Designing a helical minibinder for a DUF4258 protein

The target is a DUF4258 domain-containing protein from Rhodospirillales.

Target sequence: MPDPIPFRRPVNWQALRASDAERIVRERSEKTENVKLSEHAFDRIEERSIIADDVYDILRTGFIDGEPRADEDAWTVVMTKRMPGTRRAGVVTLIMQQDAAVFVKTVEWMDWTR

Starting binder: MSEERRRQIRRFIEQLRSYIQMLRRLIKEFKRASKAGNDRKAEKTMRKIVLLLEFIIILIRELIEIINQ

A model of the two together, with the target as the first chain:
Amino acid sequence: MPDPIPFRRPVNWQALRASDAERIVRERSEKTENVKLSEHAFDRIEERSIIADDVYDILRTGFIDGEPRADEDAWTVVMTKRMPGTRRAGVVTLIMQQDAAVFVKTVEWMDWTR
Amino acid sequence: MSEERRRQIRRFIEQLRSYIQMLRRLIKEFKRASKAGNDRKAEKTMRKIVLLLEFIIILIRELIEIINQ
Repeated sequence: MPDPIPFRRPVNWQALRASDAERIVRERSEKTENVKLSEHAFDRIEERSIIADDVYDILRTGFIDGEPRADEDAWTVVMTKRMPGTRRAGVVTLIMQQDAAVFVKTVEWMDWTR
Repeated sequence: MSEERRRQIRRFIEQLRSYIQMLRRLIKEFKRASKAGNDRKAEKTMRKIVLLLEFIIILIRELIEIINQ
């Protein structure tokens, strides 16, 4: 008996889709040891009074903002989530095909009304 | 212990080492700002130290949980 047609197509790392990027960041971020912060990201988190748990929550349960952007051997993926006070926080990440890490480049307040 | 678990533990330790190095740099920065009387910079540096410690504590707690599995 043939199995049902799969619901998920293979990830195309040459042209990474937004839905795949979002899923990859969420799945990798479930493992805390995969989330690596830059020194710049620490500065931005402190400036915004965001706590460490919020960063992990945004990565694990947030939504991709826009499209992944190619960056040499990696992809920049922005994850967003609504924070208290009607602002959105965005966590700017880098992901690579052959590394389970989610590298956090920076954290921003998103002035987004779409 | 499984190879996957060994890799997981290694990733925790590598990340902890990286954050500990950043903590050492921030402590030096705090000492310099304090010695110079730059209260604003010293306060900001201490807030960054506290935030970094939050990340470190999370990592240590989860690592201990994995080891105790």

Every structure and outcome here comes from a computer prediction, and none from an experiment.

1. Problem: What is the predicted binding outcome of K44N+K48F+L52Y? Solution: A large reduction. In the starting design, the second helix uses Lys44 and Lys48 to form salt bridges with the target's Glu47 and Asp43, and Leu52 rests on its Phe42. The candidate has no reliable docked position, so its contacts are unknown. Losing two positive charges while adding two bulky rings is a plausible cause. The starting design is the current lead.

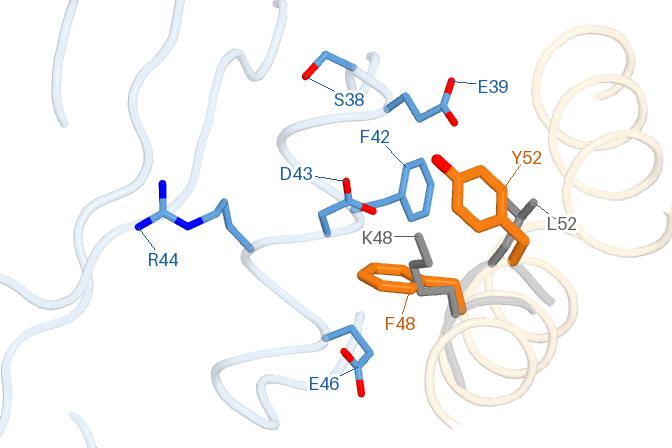
K48F and L52Y, overlaid on the starting pose near target Phe42, Asp43 and Glu46, with old side chains gray, new ones orange and target residues blue. Dashes in these pictures mark polar contacts in a single prediction; only those that persist from model to model count as bonds in the text.

2. Problem: Does L52M+L59Q leave predicted binding unchanged? Solution: No, it goes down. Met52 keeps leucine's contact with target Phe42, and Gln59 hydrogen-bonds to target Tyr56, where Leu59 only grazed target Thr32. However, the binder's Tyr19 loses its hydrogen bond to the target's Leu37 backbone, and its Phe55 leaves target Val55. New polar contacts do not guarantee a better interface.

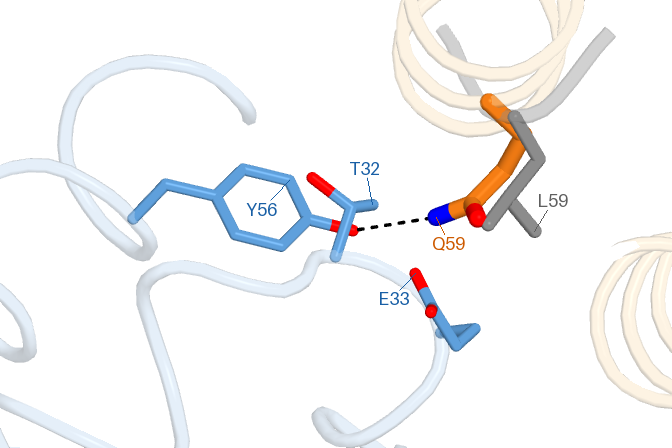
L59Q with target Thr32, Glu33 and Tyr56.

3. Problem: Is F12Y+L51M+L59I neutral for predicted binding? Solution: No, it is strongly detrimental. The binder's Leu51 fits against target Phe42, Ile45 and Glu46, whereas the more flexible Met51 misses Glu46. Tyr12 adds target Thr32 to its Glu33 contact, and Ile59 remains peripheral. Two hydrogen bonds to the target's backbone also disappear, but these modest changes do not fully explain the drop.

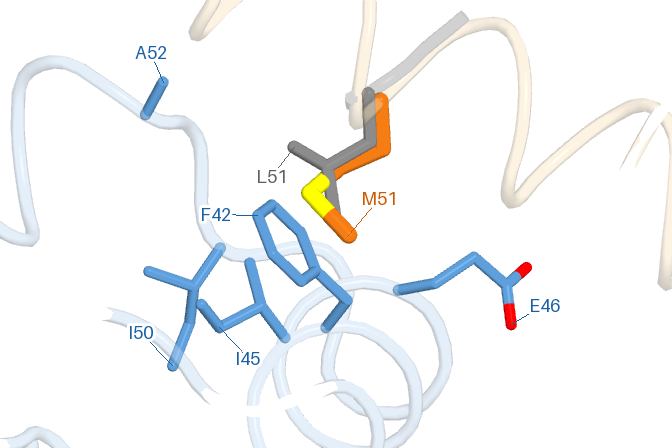
L51M with target Phe42, Ile45 and Glu46.

4. Problem: Does Y19W+L59Q+E62Q give tighter, looser or the same predicted binding? Solution: Much looser. In the current lead, Tyr19 touches target Phe42 and hydrogen-bonds to the target's Leu37 backbone, while Glu62 hydrogen-bonds to target Thr32. The candidate cannot be placed with confidence. Tryptophan may be too large here, though either glutamine could share the blame.

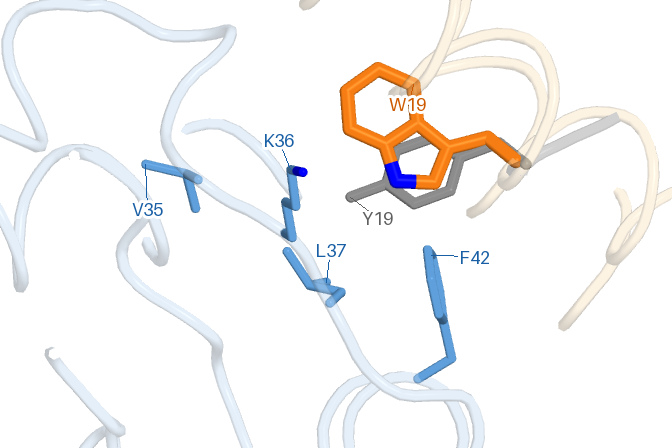
Y19W, overlaid on the starting pose near target Lys36, Leu37 and Phe42.

5. Problem: What does M22R+L59M do to predicted binding? Solution: No meaningful shift. Met22, on the binder's first helix, lies against target Glu39 and Phe42. Arg22 keeps Glu39, gives up Phe42 and takes over the hydrogen bond to the Leu37 backbone from binder Tyr19. Met59 still only brushes target Thr32. The exchanges appear to balance, and the current lead stays.

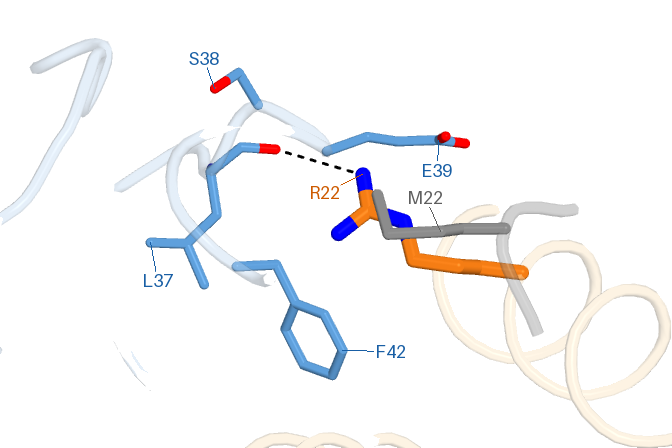
M22R with target Leu37, Glu39 and Phe42.

6. Problem: Is predicted binding unchanged by F12I+R47D+F55Y? Solution: No, it falls sharply. Binder Arg47 forms a salt bridge with target Glu46, so Asp47 turns attraction into likely repulsion. Binder Phe55 sits among the target's Leu37, Phe42, Ala52, Val55 and Tyr56. Tyr55 loses Val55 and brings a hydroxyl into this largely nonpolar patch. Either mutation could hurt, while Ile12 keeps the contact with target Glu33.

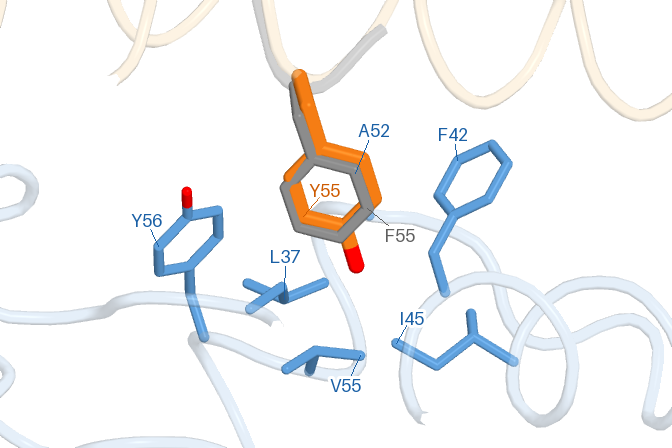
F55Y with target Leu37, Phe42, Ala52, Val55 and Tyr56.

7. Problem: Is M22Y+I57S a neutral change for predicted binding? Solution: No, it is beneficial. Tyr22 meets the same target residues as methionine, Glu39 and Phe42, but a rigid ring may cover them better. Position 57 has no lasting target contact as either isoleucine or serine, though an indirect effect is possible. Both mutations carry forward, and this candidate becomes the current lead.

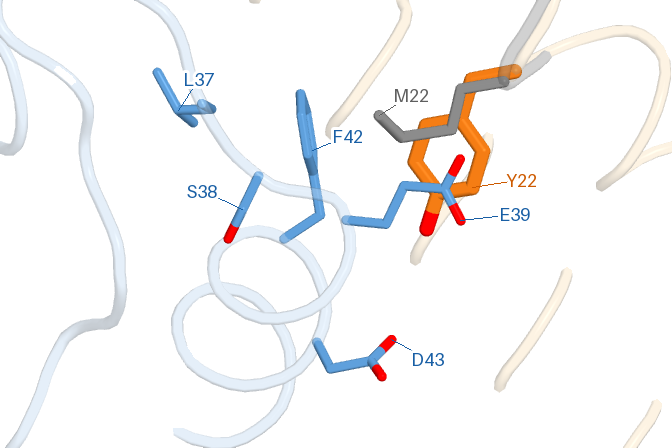
M22Y with target Glu39, Phe42 and Asp43.

8. Problem: With R11K+E54R, is predicted binding tighter, looser or the same? Solution: About the same. Lys11 retains arginine's contacts with target Glu33 and Asn34 without approaching the positive Lys36. Arg54 trades glutamate's hydrogen bond to the target's Ala52 backbone for packing there and a salt bridge with target Asp53. Small packing losses at binder Ile58 and Leu59 may offset the better charge matching. Neither mutation is kept.

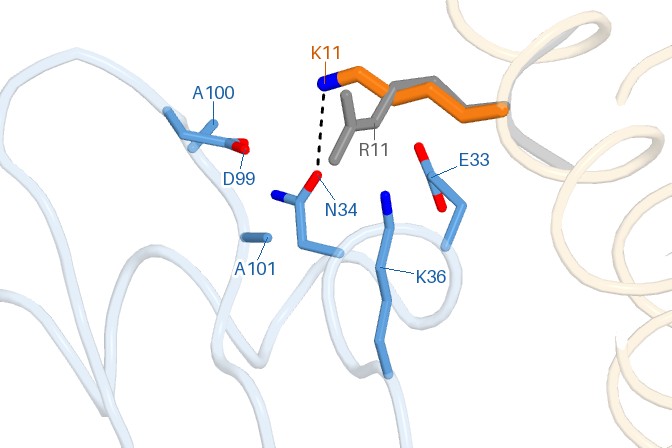
R11K with target Glu33, Asn34 and Lys36.

9. Problem: What binding outcome is expected from Q15D+E62K? Solution: A reduction. Asp15 gains a salt bridge with target Lys36 but loses glutamine's hydrogen bond to the target's Glu33 backbone. Lys62 hardly reaches target Thr32, which Glu62 both touched and hydrogen-bonded. One new charge pair apparently cannot replace these contacts.

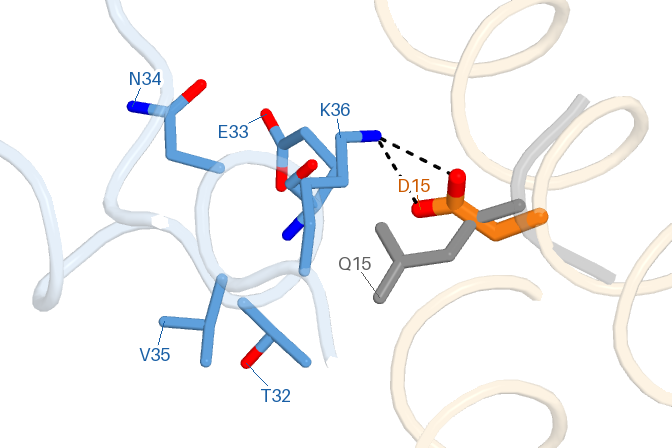
Q15D with target Glu33 and Lys36.

10. Problem: Does Q8G+F12N+K48N leave modelled binding as it is? Solution: No, it goes down. Binder Gln8 and Phe12 hold target Glu33 by a hydrogen bond and by packing, and their smaller replacements scarcely touch it. Glycine also tends to destabilize helices. Asn48 reduces the salt bridge with target Asp43 to a hydrogen bond, so all three mutations may contribute.

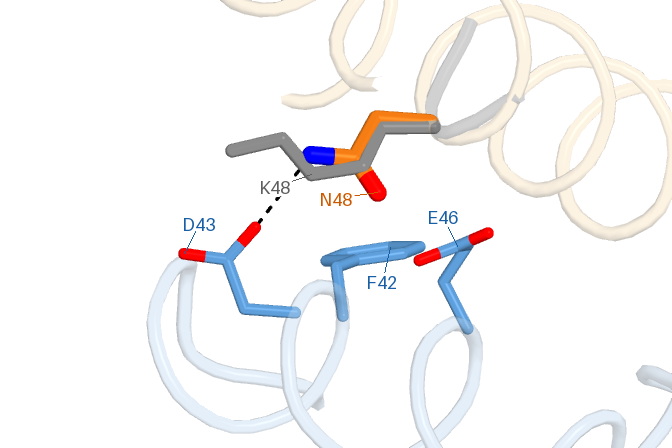
K48N with target Phe42, Asp43 and Glu46.

11. Problem: Is F12L+K44L+F55V neutral as far as predicted binding goes? Solution: No, it is detrimental. Val55 reaches only target Leu37 and Phe42, leaving behind Ala52, Val55 and Tyr56 on the target. Leu44 drops the salt bridge with target Glu47, while Leu12 still touches target Glu33. The underfilled nonpolar patch is the likeliest cause.

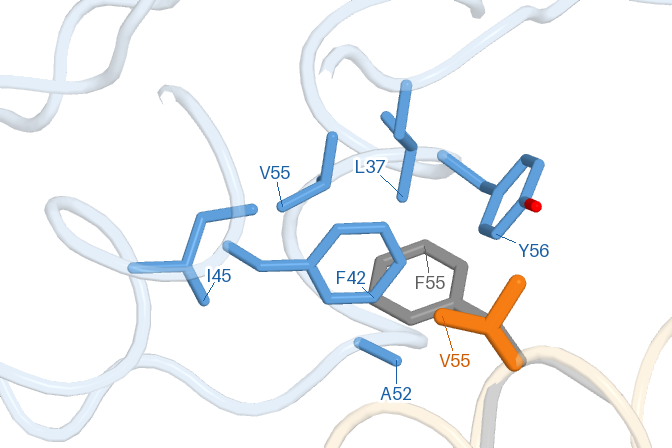
F55V with target Leu37, Phe42, Ala52, Val55 and Tyr56.

12. Problem: What is the verdict on Y19F+Y22S+E54I: tighter, looser or the same predicted binding? Solution: Far looser. Phe19 lacks the hydroxyl that bonded to the target's Leu37 backbone and no longer rests on target Phe42. Ser22 is too short to reach target Glu39 or Phe42, and Ile54 cannot hydrogen-bond to the target's Ala52 backbone. Uncovering Phe42 at two positions probably adds to the cost of the missing bonds.

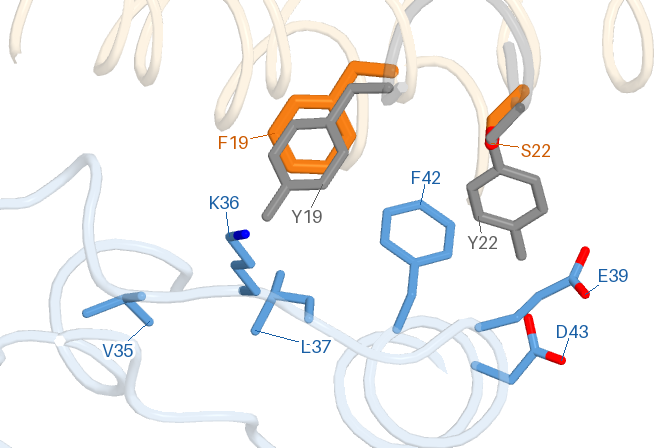
Y19F and Y22S with target Leu37, Glu39 and Phe42.

13. Problem: How does Q8D+R25Q+R47L affect predicted binding? Solution: It reduces it. Asp8 forms a salt bridge with target Lys31, but places a negative charge beside target Glu33, to which glutamine hydrogen-bonded. Gln25 and Leu47 remove salt bridges with target Glu39 and Glu46. Together they make the binder more negative, which likely suits this acidic surface poorly.

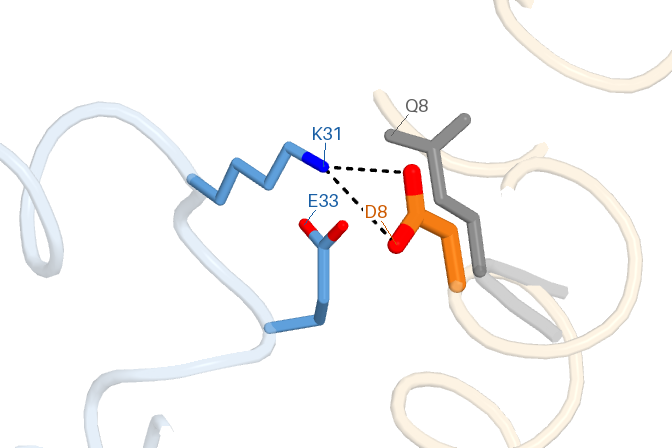
Q8D with target Lys31 and Glu33.

14. Problem: Does K44V+L51F+L52V leave predicted binding unchanged? Solution: Yes, essentially. Phe51 keeps target Phe42 and Ile45 and swaps target Glu46 for Arg48 and Ile51, while Val52 stays on Phe42. Val44 gives up the salt bridge with target Glu47, and binder Arg47 loses its own with Glu46. The new packing, plus a hydrogen bond from binder Tyr22 to target Asp43, may compensate. The current lead stays.

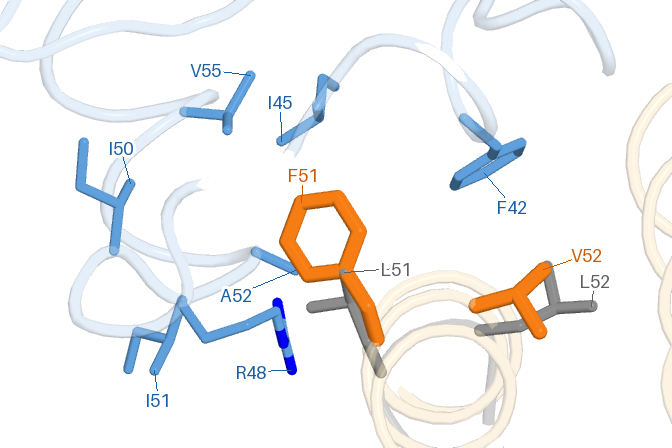
L51F and L52V with target Phe42, Ile45, Arg48 and Ile51.

15. Problem: Is R11L+E54Q+E62D expected to be neutral for binding? Solution: No, it is beneficial. Leu11 still lies on target Glu33, giving up a hydrogen bond to target Asn34 but removing a positive charge near target Lys36. Gln54 keeps the bond to the target's Ala52 backbone without a negative charge near target Asp53, and the shorter Asp62 still bonds to target Thr32. Binder Leu51 gains target Ile51, although binder Tyr19 loses its backbone bond. Less repulsion may help, but no single mutation can be credited. All three enter the current lead.

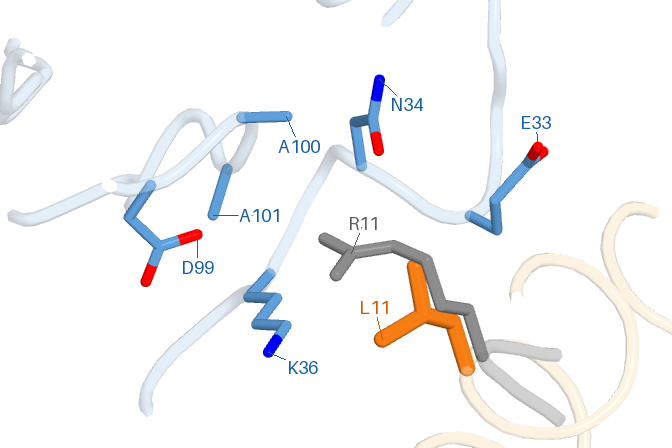
R11L with target Glu33, Asn34 and Lys36.

16. Problem: Is binding predicted to be tighter, looser or the same with K44R+L51F+I58Y? Solution: Much looser. Arg44 fails to keep the salt bridge with target Glu47. Phe51 loses target Phe42 and Ile51 and picks up Ser49. Tyr58 leaves target Ala52, reaching Thr32 and hydrogen-bonding to Arg60. Phe51 was tolerated alongside the smaller Val52 in candidate 14, so crowding from its neighbours here is one possible explanation.

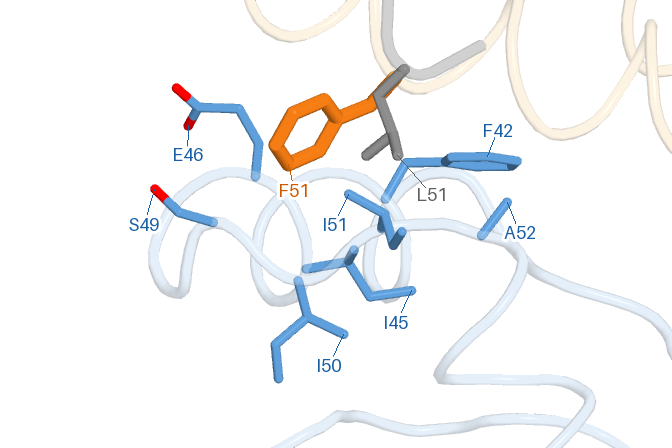
L51F with target Phe42, Ile45, Glu46 and Ser49.

17. Problem: What is the predicted binding outcome of Q15R+K48R? Solution: A reduction. Arg15 keeps the hydrogen bond to the target's Glu33 backbone and adds one to its Val35 backbone, but presses a positive charge against target Lys36. Arg48 preserves the salt bridge with target Asp43, and binder Phe12 slips off target Thr32. Repulsion at position 15 is the more likely culprit.

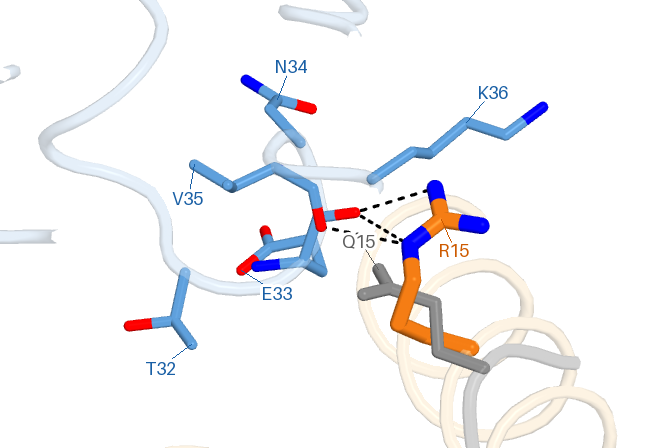
Q15R with target Glu33, Val35 and Lys36.

The best design overall is candidate 15, which carries R11L+M22Y+E54Q+I57S+E62D. It is predicted to bind better than the start, with a confidently modelled interface.

Final binder: MSEERRRQIRLFIEQLRSYIQYLRRLIKEFKRASKAGNDRKAEKTMRKIVLLLQFISILIRDLIEIINQ

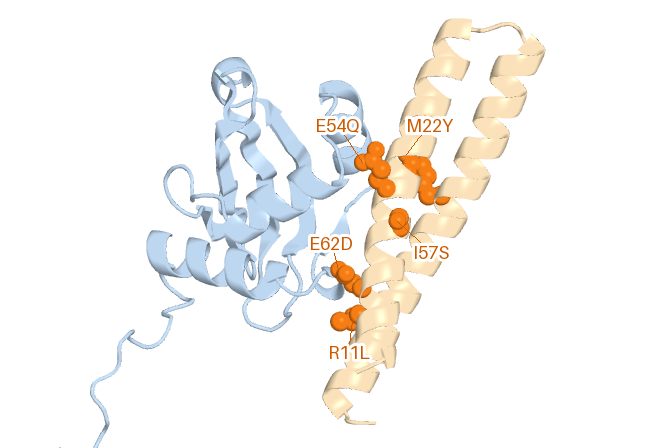
The final complex, with the target pale blue, the binder pale orange and the side chains that differ from the start as orange spheres.

The predictions favor a nonpolar core around the target's Phe42 and the neighbouring Leu37, Ile45, Ala52, Val55 and Tyr56. The binder covers it with Phe55, leucines at 51 and 52, Ile58 and a tyrosine ring at 22. Around that core, they favor positive side chains at binder positions 25, 47 and 48, facing target Glu39, Glu46 and Asp43. Lys44 also pairs with target Glu47, though it can be lost without a net penalty.

Toward the target's Thr32, Glu33 and Lys36, the favored binder residues are uncharged: glutamines at 8 and 15, Leu11 and Phe12. Position 62 suits an acidic hydrogen-bond acceptor for target Thr32, and Gln54 serves the target's Ala52 backbone. Tyr19 is worth retaining, although its hydrogen bond is dispensable.

Since every candidate combines mutations, the warnings are inferences. The predictions argue against shrinking the rings at 12, 22 or 55, adding several bulky residues to the second helix at once, and placing like charges beside the target's Glu33, Lys36 or Glu46.